# Mutations in a minibinder against a Buchnera sulfurtransferase

The binder covered a surface of the *Buchnera aphidicola* sulfurtransferase where a helix lies beside a strand. The helix presented basic, aliphatic and aromatic side chains, while the strand offered hydrophobic residues, a glutamate and a tyrosine. The starting design was a helical minibinder of 74 residues. All structures and effects on binding described here were inferred by computation, not observed.

Target sequence: MKIFYKNFLDLRKSTCPDTIMFLRQKIRHIACKELLLVLSNDVSTKRDIPIFCYFMNHILVEYYICNTPYRYLLQK

Starting binder sequence: SMADRISTLVTVGAAVAGDDKEVQRLKKKILKALREKDYKEVRKLLRKYIKELRKSKDPVLGRMARDLKKFLNQ

A model of the two together, with the target as the first chain:
């Protein structure tokens, strides 16, 4: 992955429902258009993070979910 | 931009649909057509993509299909 990201959130030790709670808290404090890389080991994030992006009108730039850790690159 | 919104919705729909090979195939083609600014092809592929999403009973995929259809009506 060669895409630069300014922000990082490590959720590898979290599970549902904490994963989305921490993601919401993190995104509240980043600027518009900034990139955030999120790491997770929780299978439910495969659905929950894309849905979060849809409802919160964030861009899901890229994701890698074939193996753990799952990696999601979001743009606010 | 409208292209960014379509790209995001198509990407999210494919992520939610998971192992659906036809959805994944269509996503790749739509993203390619968007990069090439081939909007006739984007519209053609979006019709197929919406049809595939609506085969699922997942209400989120149904809502995404309706949102994507709005771009076709423009």
């Amino acid at each position: 992955m060669k895409i630069f990201y300014k922000n990082f959130l490590d959720l590898r030790k979290s599970t549902c429902p904490d994963t989305i709670m921490f993601l919401r808290q993190k995104i509240r404090h980043i600027a518009c258009k900034e990139l955030l890389l999120v790491l997770s080991n929780d299978v439910s994030t495969k659905r929950d993070i894309p849905i979060f992006c849809y409802f919160m009108n964030h861009i899901l730039v890229e994701y890698y979910i074939c193996n753990t850790p799952y990696r999601y690159l979001l743009q606010k | 931009s409208m292209a960014d919104r379509i790209s995001t919705l198509v990407t999210v729909g494919a992520a939610v649909a998971g192992d659906d090979k036809e959805v994944q195939r269509l996503k790749k083609k739509i993203l390619k057509a968007l990069r090439e600014k081939d909007y006739k092809e984007v519209r053609k592929l979006l019709r197929k993509y919406i049809k595939e999403l609506r085969k699922s009973k997942d209400p989120v995929l149904g809502r995404m299909a309706r949102d994507l259809k709005k771009f076709l009506n423009q």

Each design was compared with its parent, the highest-ranked binder up to that point.

## Tyrosine in place of Gln24

With tyrosine in place of Gln24, in binder helix 2, the design ranked level with the parent. Neither side chain held a persistent contact with the target, which probably explains the tolerance. Gln24 was retained.

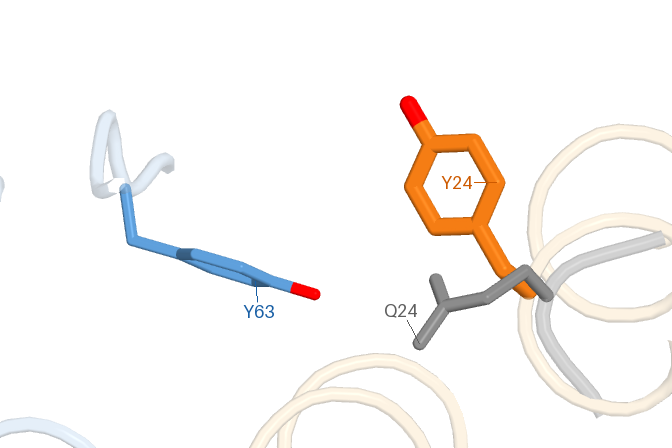
Tyrosine in place of Gln24 near target Tyr63, with the old side chain in gray, the new one in orange and the target in blue. Throughout, dashed lines are the polar contacts of just the one model drawn; the text goes by what most predictions agree on, which may be fewer bonds.

## Serine in place of Thr8

Serine in place of Thr8, in helix 1, scored far above the parent. Like threonine, serine rested against target Ile59, but it also hydrogen-bonded to the backbone of target Leu60. Elsewhere, binder Arg63 gained a hydrogen bond to target Tyr54. Removing threonine's methyl group may have let the hydroxyl approach the strand more closely. This design became the parent.

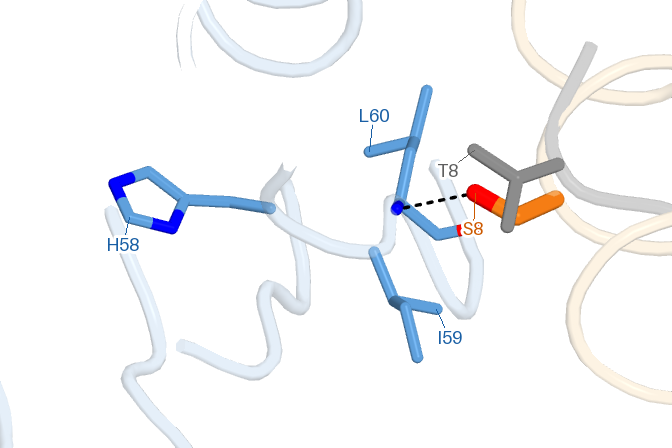
Serine in place of Thr8, with target His58, Ile59 and Leu60.

## Tryptophan in place of Ala15 and Asp58

A design with tryptophan in place of both Ala15 (helix 1) and Asp58 (a loop) ranked far lower and was dropped. Alanine had fitted against target Pro50 and Tyr63, and aspartate had formed a salt bridge with target Arg47. The mutant could not be placed reliably on the target. Crowding and loss of the charge pair were both plausible causes, but could not be separated.

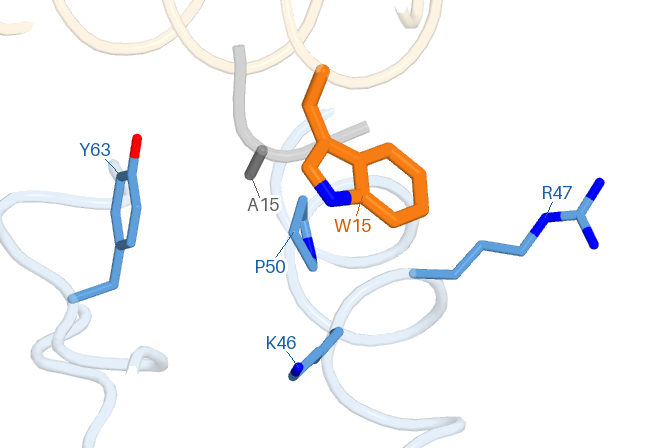
Tryptophan in place of Ala15, with target Lys46, Arg47, Pro50 and Tyr63.

## Phenylalanine in place of Ala14

Phenylalanine in place of Ala14, in helix 1, made the design far less likely to bind, by the model. Alanine had only grazed target Tyr63, yet the mutant had no dependable binding arrangement. There may have been too little room for a ring, and Ala14 was kept.

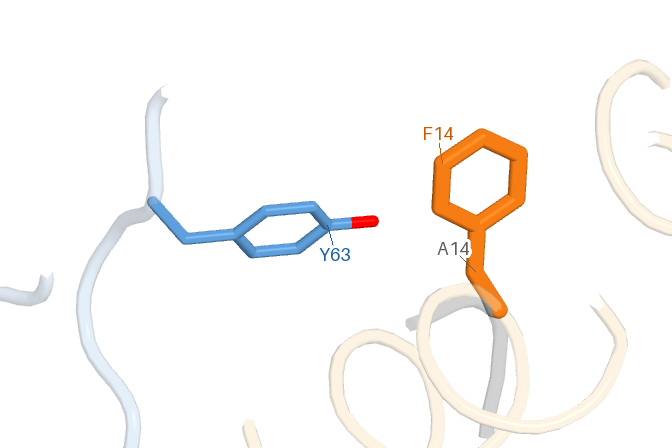
Phenylalanine in place of Ala14, with target Tyr63.

## Asparagine in place of Asp58, tryptophan in place of Val60

Combining asparagine in place of Asp58 with tryptophan in place of Val60 (helix 4) gave a design that underperformed in silico. Tryptophan kept valine's contact with target Ile51 and extended to target Tyr54, while binder Val16 also met Ile51. Neutral asparagine, however, lost the salt bridge to target Arg47 and found no other partner. The added packing may not have repaid that loss, or the indole may itself have fitted poorly. Neither mutation was kept.

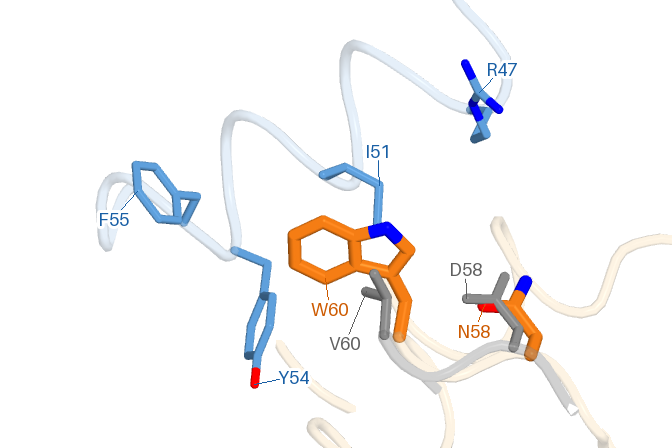
Tryptophan in place of Val60 and asparagine in place of Asp58, with target Arg47, Ile51, Tyr54 and Phe55.

## Isoleucine in place of Leu9, glutamate in place of Gly18

Isoleucine in place of Leu9 (helix 1), together with glutamate in place of Gly18 (a loop), outperformed the parent in silico. Isoleucine lay against target Tyr54, as leucine had. Where glycine had made no lasting contact, glutamate packed against target Lys46 and Ile65 and formed a salt bridge with the lysine. Target Tyr54 meanwhile lost its hydrogen bond with binder Arg63 and its packing with binder Asp67. The new charge pair was a plausible benefit, although neither mutation was tested alone. Both were carried forward.

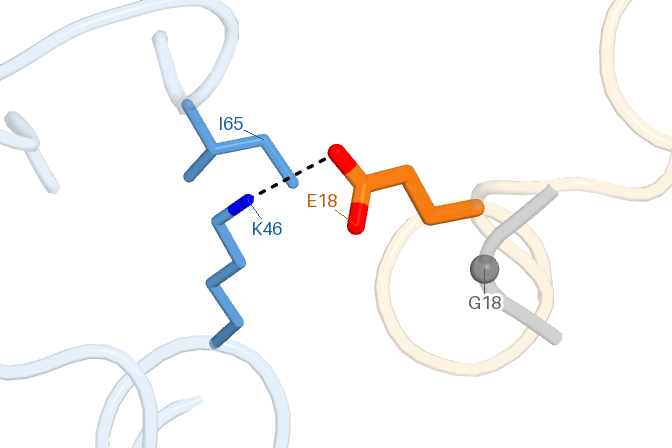
Glutamate in place of Gly18, with target Lys46 and Ile65.

## Isoleucine in place of Val12, serine in place of Asp58

The design with isoleucine in place of Val12 (helix 1) and serine in place of Asp58 scored below the parent and was set aside. Isoleucine preserved valine's contacts with target Pro50, Tyr54 and Leu60 and added Cys53, but serine gave up the salt bridge to target Arg47. Although binder Val16 gained contact with target Ile51, binder Ile9 left target Tyr54, binder Ala15 lost a backbone hydrogen bond to target Tyr63, and binder Glu18 lost its salt bridge. These losses appeared to outweigh the extra packing, and either mutation could have contributed.

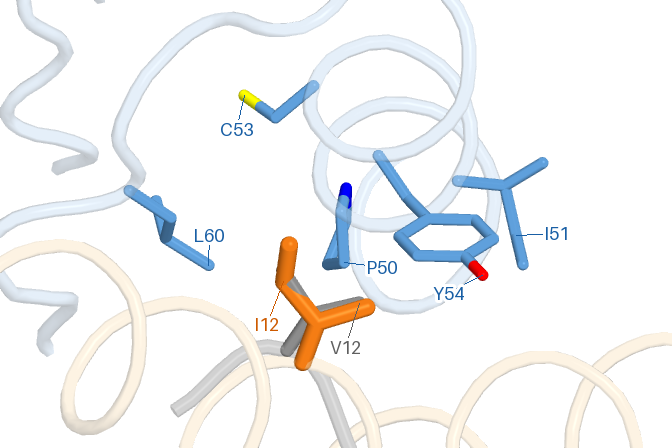
Isoleucine in place of Val12, with target Pro50, Ile51, Cys53, Tyr54 and Leu60.

## Leucine in place of Arg5, aspartate in place of Val12

Leucine in place of Arg5 and aspartate in place of Val12, both in helix 1, ranked far lower as a pair. Arginine had hydrogen-bonded to target Asn57 and the backbone of target Tyr54, while valine had occupied the hydrophobic patch around target Pro50 and Leu60. The binder now sat differently, with leucine on target Met1 and Ile3, and aspartate against target Tyr5 and Phe8, hydrogen-bonding to the tyrosine. Burying a carboxylate is costly and leucine cannot supply arginine's hydrogen bonds, so both mutations may have disfavored the original site. The parent was retained.

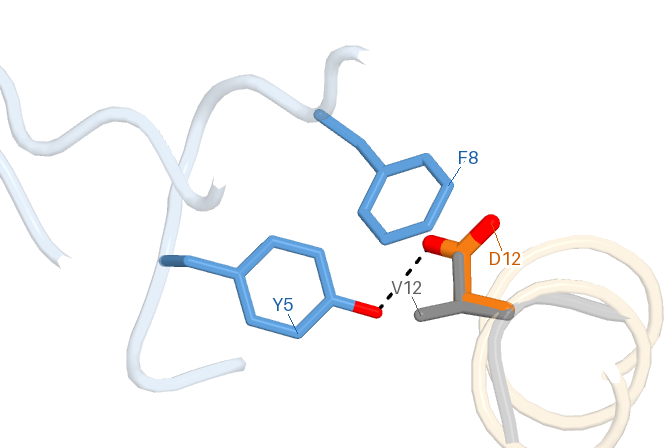
Aspartate in place of Val12, with target Tyr5 and Phe8 and the old binder overlaid on the new pose.

## Tryptophan in place of Ser8, leucine in place of Ala15

With tryptophan in place of Ser8 and leucine in place of Ala15, the design scored far below the parent. Tryptophan lost serine's hydrogen bond to target Leu60 and only brushed that residue and its neighbors. Leucine still met target Pro50 and Tyr63, but without alanine's backbone hydrogen bond. Binder Thr11 and Val12 also parted from target Leu60, and binder Glu18 from target Ile65. The combined bulk probably propped helix 1 away from the strand, and both mutations were discarded.

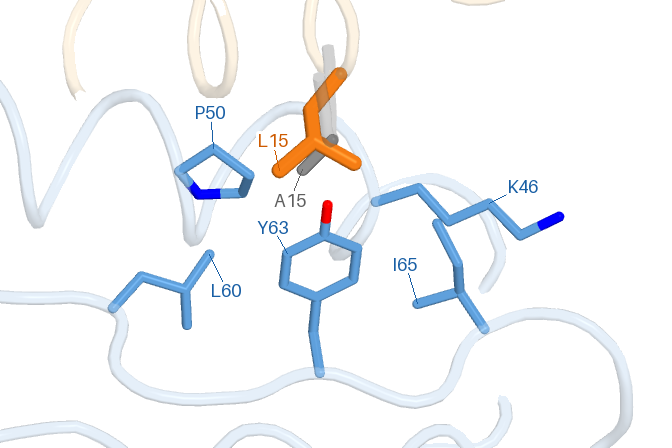
Leucine in place of Ala15, with target Lys46, Pro50, Leu60, Tyr63 and Ile65.

## Leucine in place of Val16

Leucine in place of Val16, in helix 1, left the design less likely to bind, by the model. Valine had lightly touched target Arg47, Pro50 and Ile51. In the mutant's altered pose, leucine lay against target Arg24 and Phe52, its backbone hydrogen-bonded to the arginine. The longer side chain may have suited the original site less well, and Val16 stayed.

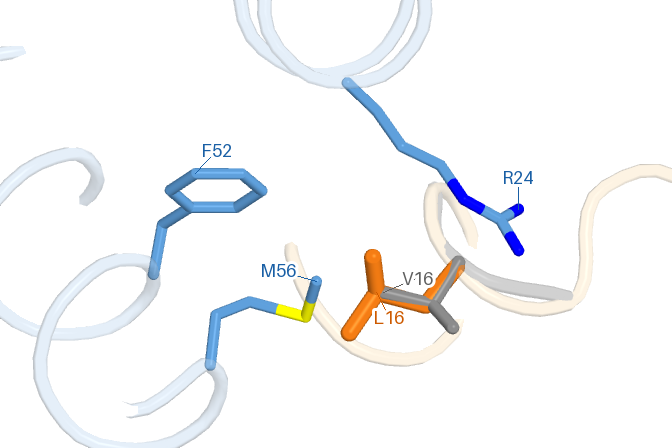
Leucine in place of Val16, with target Arg24, Phe52 and Met56 and the old binder overlaid on the new pose.

## Tyrosine in place of Lys27

Tyrosine in place of Lys27, in helix 2, scored on a par with the parent. Lysine had skimmed target Tyr63, whereas tyrosine rested on target Pro17 with the binder repositioned. The contacts did not explain the similar ranking, and the mutation was not adopted.

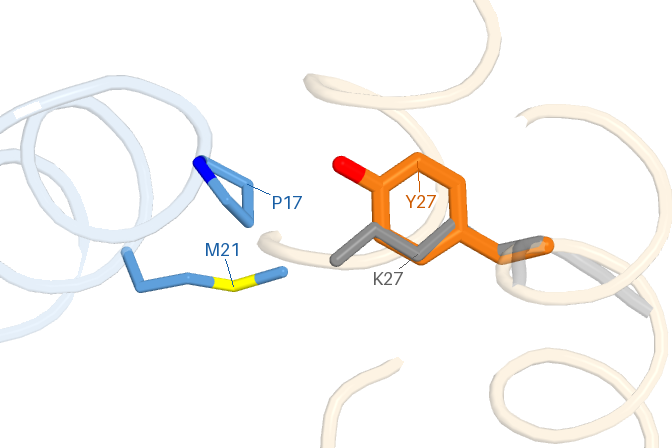
Tyrosine in place of Lys27, with target Pro17 and Met21 and the old binder overlaid on the new pose.

## Lysine in place of Leu31

A design with lysine in place of Leu31, in helix 2, ranked higher and became the parent. Leucine had formed no stable contact, but lysine hydrogen-bonded to the backbone of target Val61 and made a salt bridge with target Glu62. Binder Lys27 also paired with that glutamate, and binder Val16 settled against target Ile51. A long, positively charged side chain apparently helped helix 2 engage this acidic part of the strand.

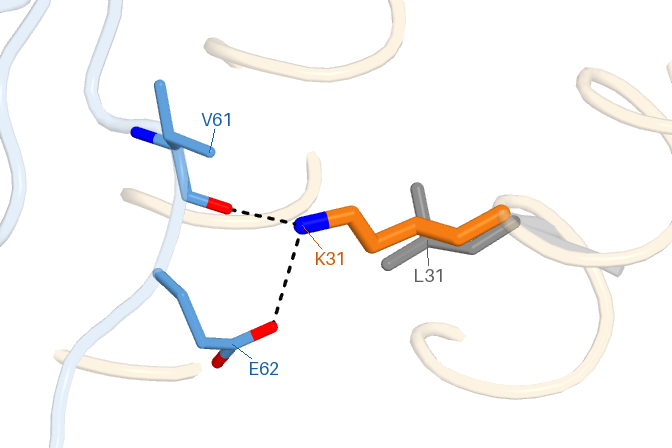
Lysine in place of Leu31, with target Val61 and Glu62.

## Methionine in place of Asp4, tyrosine in place of Val16

Methionine in place of Asp4 (helix 1), paired with tyrosine in place of Val16, underperformed in silico. Methionine, like aspartate, made only glancing contact with target Ile59, and it also brushed target Gln75. Tyrosine leaned on target Arg47 instead of Ile51. Binder Asp58 lost its salt bridge to that arginine, and binder Val60 left target Phe55. The ring may have disturbed the charge pair, though its effect was not isolated. The parent stood.

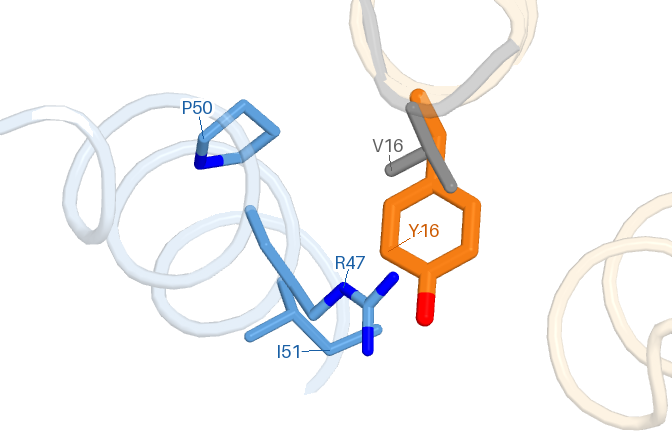
Tyrosine in place of Val16, with target Arg47, Pro50 and Ile51.

## Isoleucine in place of Asp4

Isoleucine in place of Asp4 left the ranking essentially unchanged. It turned a marginal contact with target Ile59 into hydrophobic packing, which seemed to count for little at this position. Asp4 was retained.

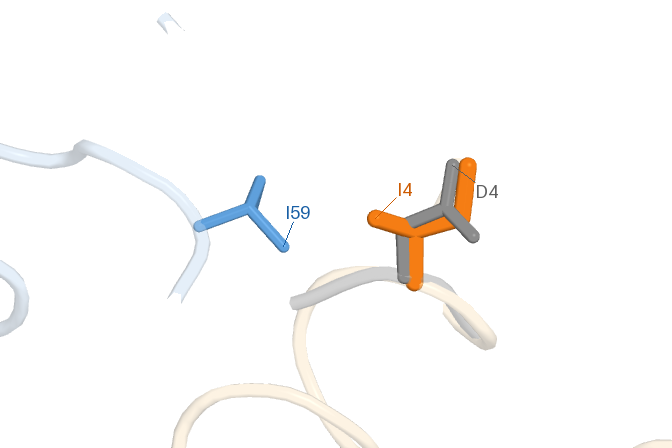
Isoleucine in place of Asp4, with target Ile59.

## Phenylalanine in place of Met64

Phenylalanine in place of Met64, in helix 4, ranked far below the parent and was not kept. Both side chains contacted target Tyr54, but the hydrogen bonds from binder Ser8 and Ala15 to the target strand disappeared, and binder Val16 shifted from target Ile51 to Pro50. The rigid ring may have displaced neighboring helix 1, which flexible methionine had accommodated.

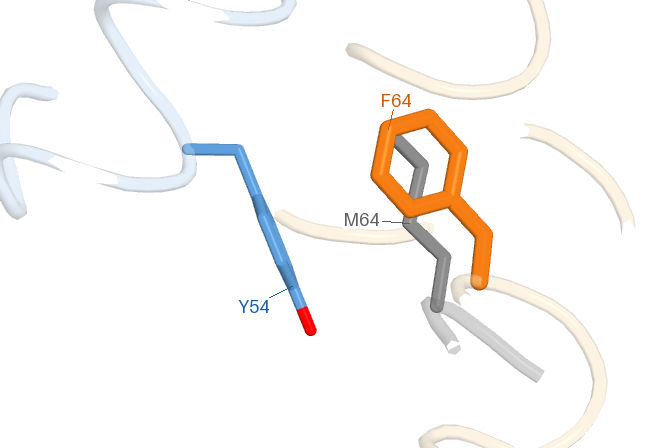
Phenylalanine in place of Met64, with target Tyr54.

## Tryptophan in place of Arg63, phenylalanine in place of Met64

Tryptophan in place of Arg63 with phenylalanine in place of Met64, both in helix 4, underperformed by a wide margin in silico. Arginine had spanned target Tyr54 and Phe55; tryptophan reached only Phe55, while binder position 64 stayed on Tyr54. Binder Val16, Val60 and Asp67 gained packing with target Pro50, Arg47 and Tyr54, respectively, but binder Ser8 lost its hold on the strand and binder Ile9 left target Tyr54. Because phenylalanine alone had also ranked far lower, it could account for the result. Neither mutation was adopted.

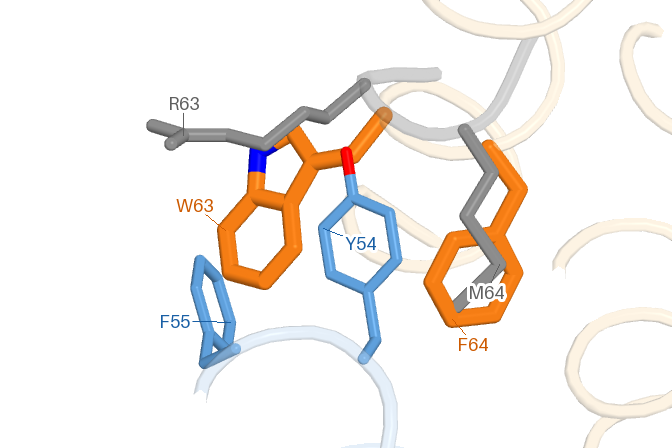
Tryptophan in place of Arg63 and phenylalanine in place of Met64, with target Tyr54 and Phe55.

## The final design and the target's preferences

The best design carried serine in place of Thr8, isoleucine in place of Leu9, glutamate in place of Gly18 and lysine in place of Leu31. It ranked far higher than the starting design, and its interface was predicted with confidence.

Final binder sequence: SMADRISSIVTVGAAVAEDDKEVQRLKKKIKKALREKDYKEVRKLLRKYIKELRKSKDPVLGRMARDLKKFLNQ

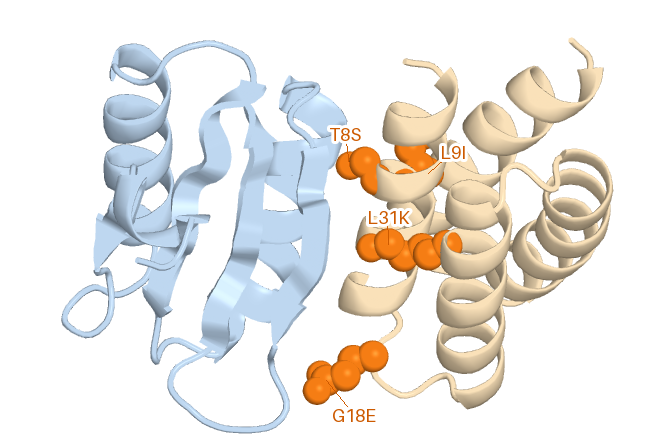
The final complex, with the target in pale blue, the binder in pale orange and side chains that differ from the start as orange spheres.

The predictions favored compact side chains along binder helix 1: serine at position 8 to reach the backbone of target Leu60, alanine at 14 and 15 beside target Tyr63, and valine at 12 and 16 over the hydrophobic surface around target Pro50 and Ile51. Binder Ile9, Val60, Arg63 and flexible Met64 completed the packing around target Tyr54 and Phe55. Around this core, the model preferred complementary charges, with binder Glu18 and Asp58 facing target Lys46 and Arg47, and binder Lys27 and Lys31 facing target Glu62.

The predictions disfavored phenylalanine at binder positions 14 and 64 and leucine at 16. Designs with bulk at 8, 15 or 60, a charge at 12, or no acid at 58 also ranked lower, although that evidence came only from paired mutations. Overall, the model favored adding hydrogen bonds and salt bridges around a closely fitted core over enlarging its hydrophobic side chains.